Client: What is the target?

Consultant: A putative inner membrane or exported protein from Streptomyces, possibly just one domain of it. The site is mostly helical, with charged side chains surrounding a few nonpolar ones.

Client: Here is the target sequence: MPSETASGLVTLPAPGTVDAVVDRLRAAATEAGHHVLAVIDHQANAEKVDMTLRPTRLVLFGRPAVGTRLMQDRRTSGIDLPSKVLVWQDEHGETQLTYSTGAWLANRHGLKTSGRENALRLESAVREFVAQARRP

And here is the starting minibinder, 93 residues long: GRIDLAQLERVIRRLVSELRASNPESFPMSPESIEARFDRLESPADKVFFVLDVADHAYEAGVLTPEEYERLLGEELKPPREAAIAALDARAD

Consultant: Every structure and binding effect I describe is a computational prediction, with nothing measured.

Client: Is binding worse or better with F49V+E60F?

Consultant: Far worse, by prediction, so the starting design stays. The binder's Phe49 lay against target Leu120, Arg121 and Ser124, and its Glu60 formed a salt bridge with target Arg63. With the ring and charge gone, no reliable bound arrangement emerges. Either mutation, or both, could be responsible.

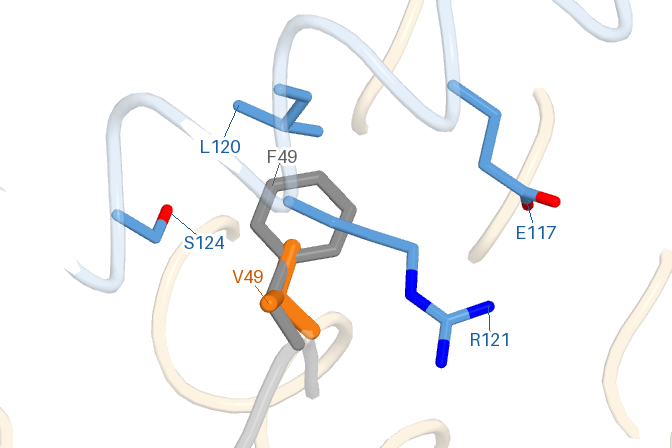
F49V near target Glu117, Leu120, Arg121 and Ser124, with the old side chain gray, the new one orange and target residues blue. In every panel, a dashed line is a polar contact in that particular model; the description keeps to bonds found in a majority of the models.

Client: Does the binder bind better with H57Q?

Consultant: Yes, it is predicted to, and this becomes the best design so far. His57, in the binder's third helix, touched target Gly33 and hydrogen-bonded to Arg63. Glutamine still rests against Arg63 but bonds to the backbone of target Ala32, which its flexible amide may reach more comfortably. Binder Arg37 loses its contact with target Glu128.

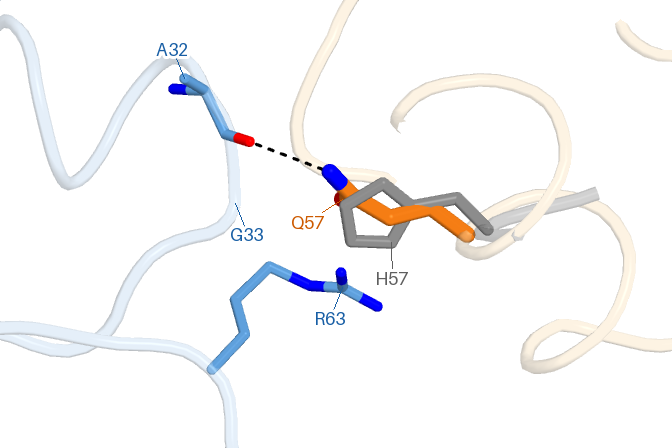
H57Q with target Ala32, Gly33 and Arg63.

Client: What happens if we go with A36R+L88A?

Consultant: Predicted binding improves, and both mutations carry forward. Ala36, in the binder's second helix, had no lasting contact, whereas arginine reaches target Glu31 for a salt bridge. In the fourth helix, Ala88 touches target Leu120 as leucine did. The new charge pair is a plausible explanation, but neither mutation is tried alone.

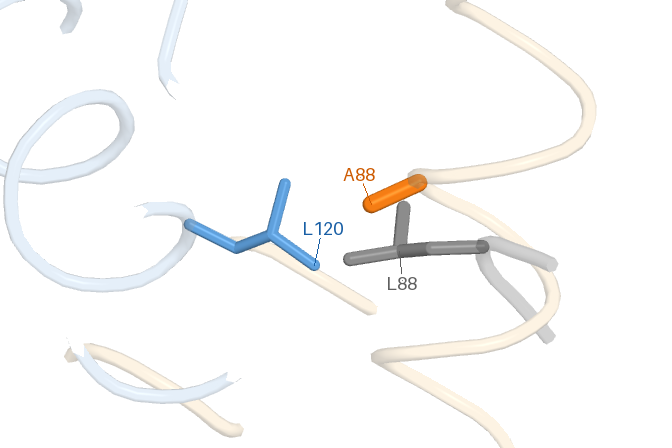
L88A beside target Leu120.

Client: Is binding worse or better with I85T?

Consultant: Far worse in the prediction, so we keep Ile85. It lay against target Glu117 and Leu120, and the smaller, more polar threonine holds neither. Binder Leu41, Arg81 and Ala88 also lose contacts, despite added hydrogen bonds to target Arg121 and Arg69. I infer that isoleucine's nonpolar bulk helps seat the fourth helix.

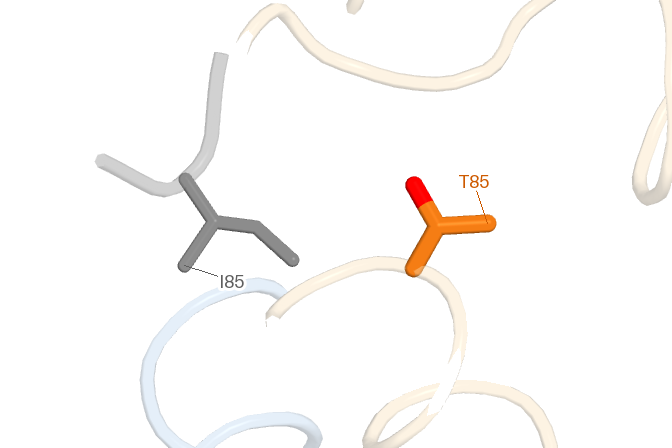
I85T, with the old binder overlaid on the new pose and no target residue near enough to draw.

Client: Does M29Q make it bind better?

Consultant: Yes, by prediction, making this the best design so far. Met29, in a binder loop, simply leaned on target Ala32. Glutamine keeps that contact and adds a hydrogen bond to Ala32's backbone, while binder Ser33 and Arg37 come against target Glu31. The amide probably helps fasten this edge of the interface.

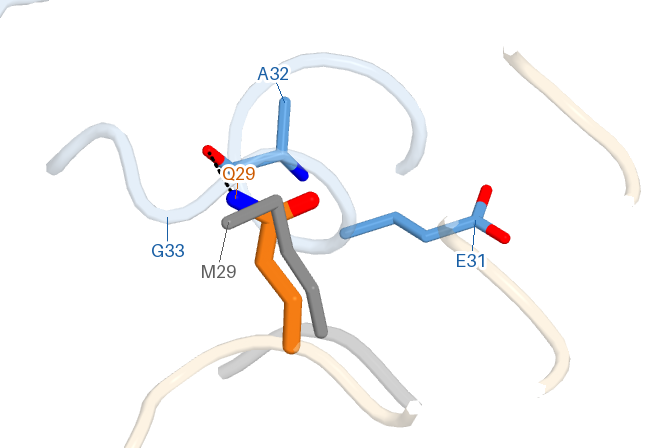
M29Q with target Glu31, Ala32 and Gly33.

Client: What happens with R36N+D46T?

Consultant: Predicted binding gets weaker, so neither is kept. Asparagine gives up binder Arg36's salt bridge to target Glu31. Binder Asp46 hydrogen-bonded to target Ser124 and paired with Arg127, while threonine only grazes Ser124. Losing charge pairs likely hurts, though I cannot divide the cost between the mutations.

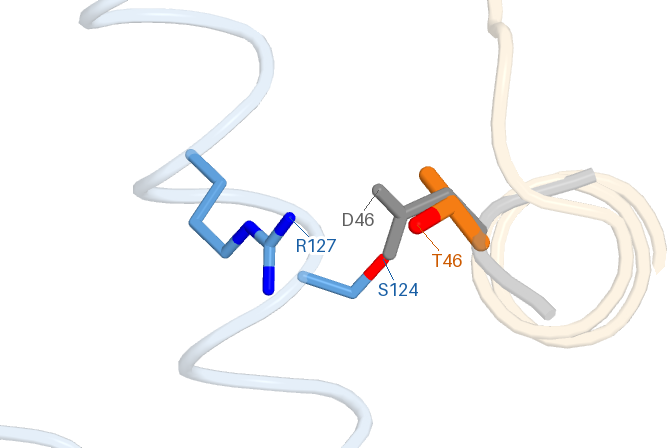
D46T with target Ser124 and Arg127.

Client: Is F50L worse or better for binding?

Consultant: Worse, as modelled, and Phe50 stays. Its ring, on the binder's third helix, rested against target Glu128, and leucine makes no stable contact. Binder Ser33 and Arg40 gain interactions with target Glu31, and Arg40 with Gln132, but these apparently do not make up for the ring.

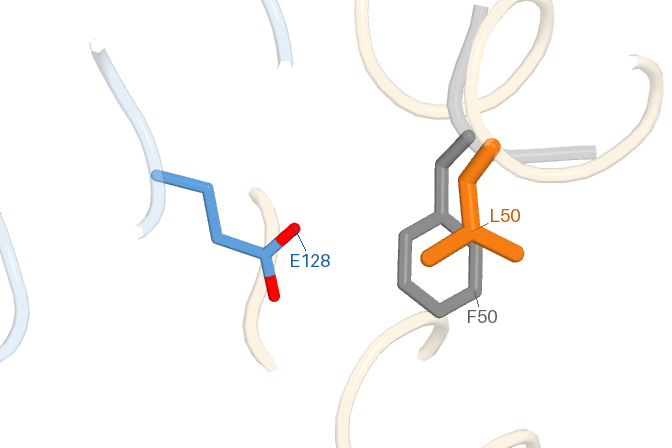
F50L beside target Glu128.

Client: Does the binder bind better with D89Y?

Consultant: No, predicted binding is about the same, so we keep Asp89. In the binder's fourth helix, it formed a salt bridge with target Arg116. Tyrosine instead spreads over target Ala103, Ala106, Arg116 and Leu120 and hydrogen-bonds to Arg116's backbone. The wider contact may just offset the lost charge pair.

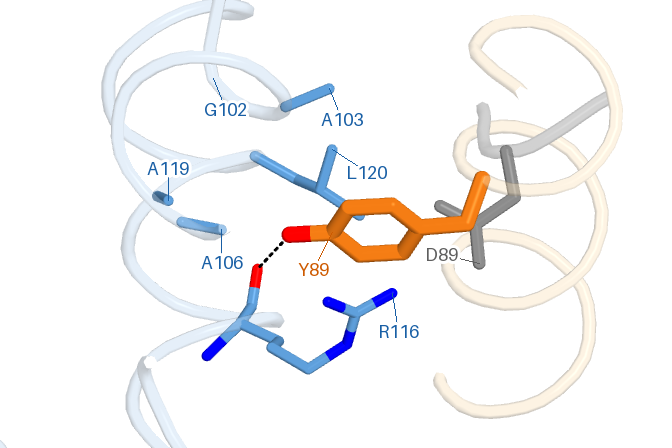
D89Y with target residues including Ala103, Ala106, Arg116 and Leu120.

Client: What happens if we go with A92S?

Consultant: Nothing really; the prediction is roughly unchanged, and Ala92 stays. Near the binder's end, alanine and serine both merely brush target Ala103, so the added hydroxyl seems to have little to work with.

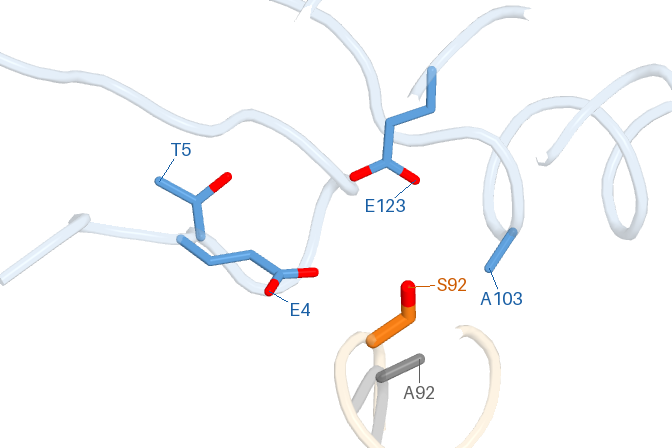
A92S with target Glu4, Thr5, Ala103 and Glu123.

Client: Is binding worse or better with S26K+S30T?

Consultant: Neither; predicted binding hardly moves, and we leave both out. These binder loop positions have no consistent contact with the target before or after, which probably explains the indifference.

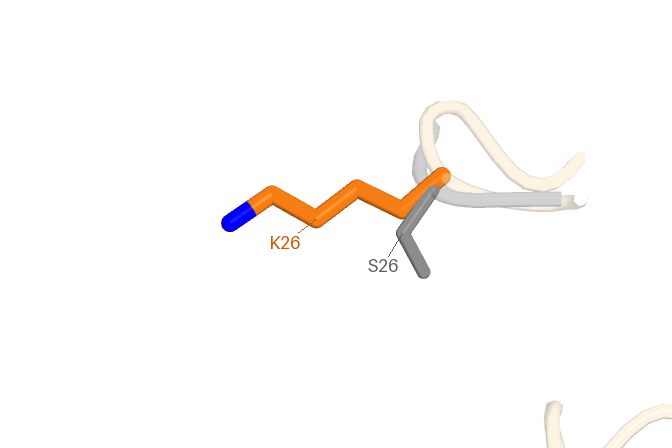
S26K, with no target residue close enough to show.

Client: Does it bind better with R40L+F49V?

Consultant: No, the prediction is worse, and both are dropped. Binder Arg40 hydrogen-bonded to target Gln132 while sitting near the like-charged Arg135; leucine removes that possible repulsion but also the bond. Val49 still touches target Leu120 and Arg121 but misses Ser124. Binder Ile85 loses target Leu120, while binder Leu52 picks up target Glu117. Both candidates containing Val49 fare poorly, suggesting the ring matters, but neither isolates it.

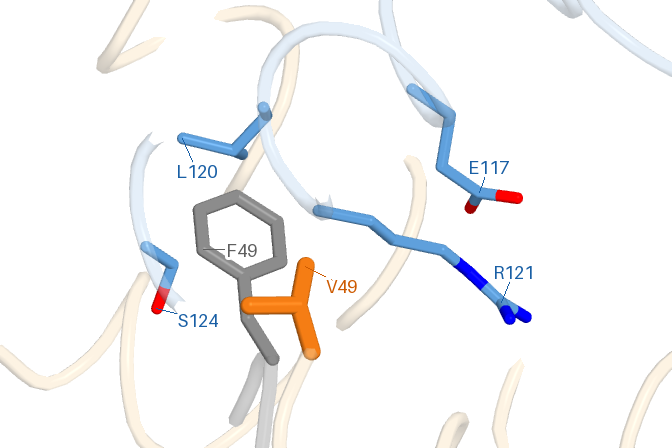
F49V with target Glu117, Leu120, Arg121 and Ser124.

Client: What happens with D39A?

Consultant: Predicted binding is roughly unchanged, so Asp39 remains. Neither side chain at this spot on the binder's second helix engages the target, so the charge appears dispensable.

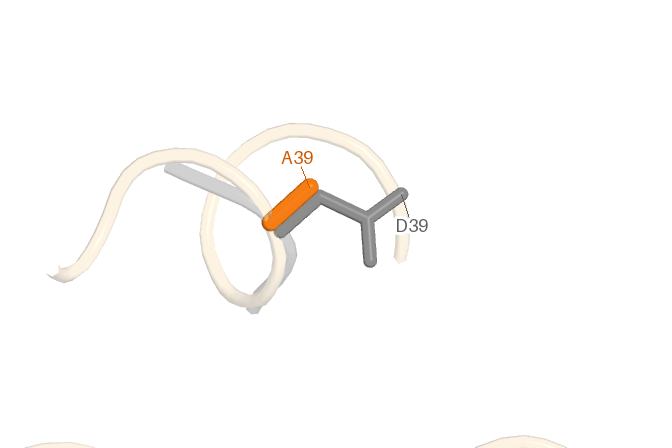
D39A, with no target residue within drawing range.

Client: Is binding worse or better with R37E?

Consultant: Far worse, as computed, so Arg37 stays. In the best design so far, it lies against target Glu31 and Ala32 and forms a salt bridge with Glu128. Glutamate puts a negative charge beside Glu128, likely turning attraction into repulsion. Binder Gln29 also loses its backbone bond to target Ala32. Binder Arg40 now pairs with Glu128, without rescuing the candidate.

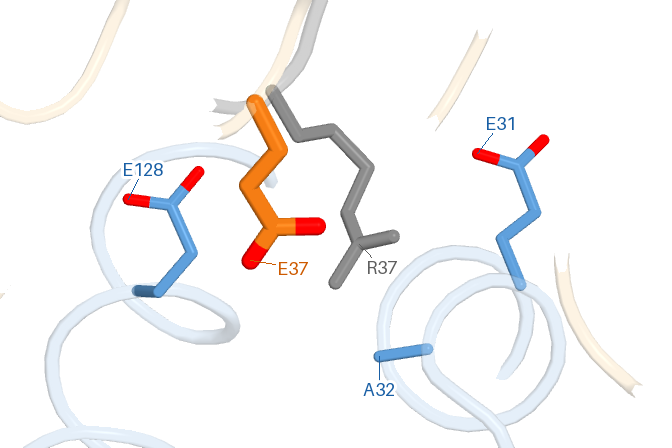
R37E with target Glu31, Ala32 and Glu128.

Client: Does the binder bind better with D89L?

Consultant: No, about the same by prediction, and it is not adopted. Leucine exchanges the salt bridge to target Arg116 for nonpolar contact with Arg116 and Leu120. As with tyrosine, surface contact seems a fair trade for charge here.

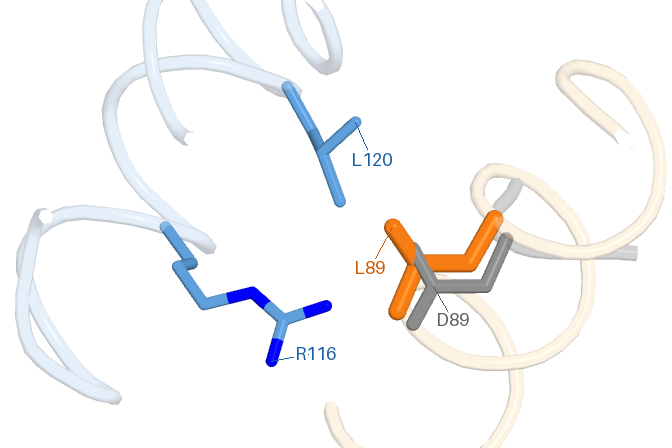
D89L with target Arg116 and Leu120.

Client: What happens if we go with L52Y?

Consultant: Binding is predicted to weaken, so we retain Leu52. From the binder's third helix, both side chains lie against target Arg121, so the contacts do not explain the drop. The larger ring may simply fit less well.

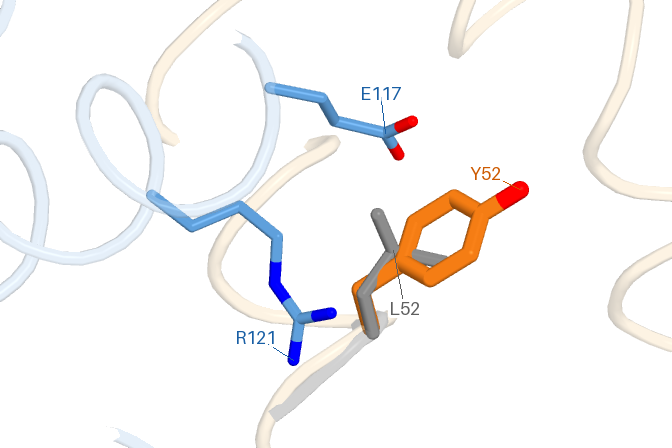
L52Y with target Glu117 and Arg121.

Client: Is binding worse or better with Q57Y?

Consultant: Worse in the prediction, and Gln57 stays. Tyrosine keeps the bond to target Ala32's backbone and the contact with Arg63, even adding a hydrogen bond to Arg63. So the backbone bond alone cannot explain glutamine's advantage. Since histidine also trails it, this position may prefer a slim, flexible side chain to a ring.

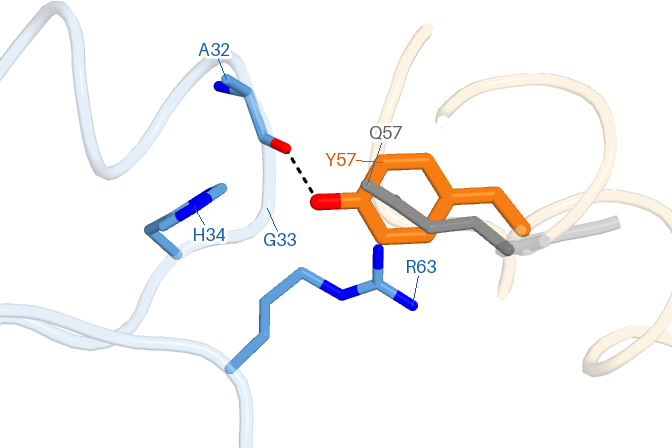
Q57Y with target Ala32, Gly33, His34 and Arg63.

Client: Which design is best overall?

Consultant: The one carrying M29Q+A36R+H57Q+L88A. It is predicted to bind far better than the start, with a confidently modelled interface. Its sequence is: GRIDLAQLERVIRRLVSELRASNPESFPQSPESIERRFDRLESPADKVFFVLDVADQAYEAGVLTPEEYERLLGEELKPPREAAIAAADARAD

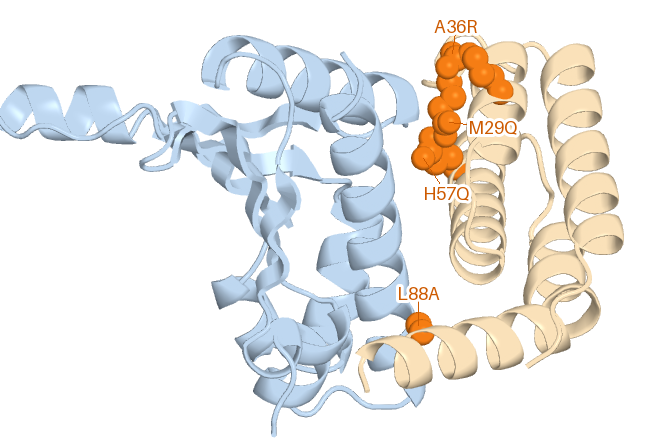
The whole final complex, with the target pale blue, the binder pale orange and side chains that differ from the start as orange spheres.

Client: So what does this target want from a binder?

Consultant: The predictions favor nonpolar contact framed by complementary charges. On the binder, that means isoleucine at 85 against target Glu117 and Leu120, phenylalanine at 50 against Glu128, and leucine at 52 against Arg121. Phenylalanine at 49 probably belongs too. Glutamines at binder positions 29 and 57 are favored, both bonding to the backbone of target Ala32.

For charge, the clearest case is binder Arg37 facing target Glu128. Binder Arg36 with target Glu31, Asp46 with Arg127, and Glu60 with Arg63 look useful, though that evidence comes only from paired mutations. Binder position 89 accepts aspartate, tyrosine or leucine, and the changes at 26, 30, 39 and 92 matter little.

The predictions argue against a negative charge at binder position 37, smaller side chains at 50 or 85, and tyrosine at 52 or 57, even where it adds a hydrogen bond.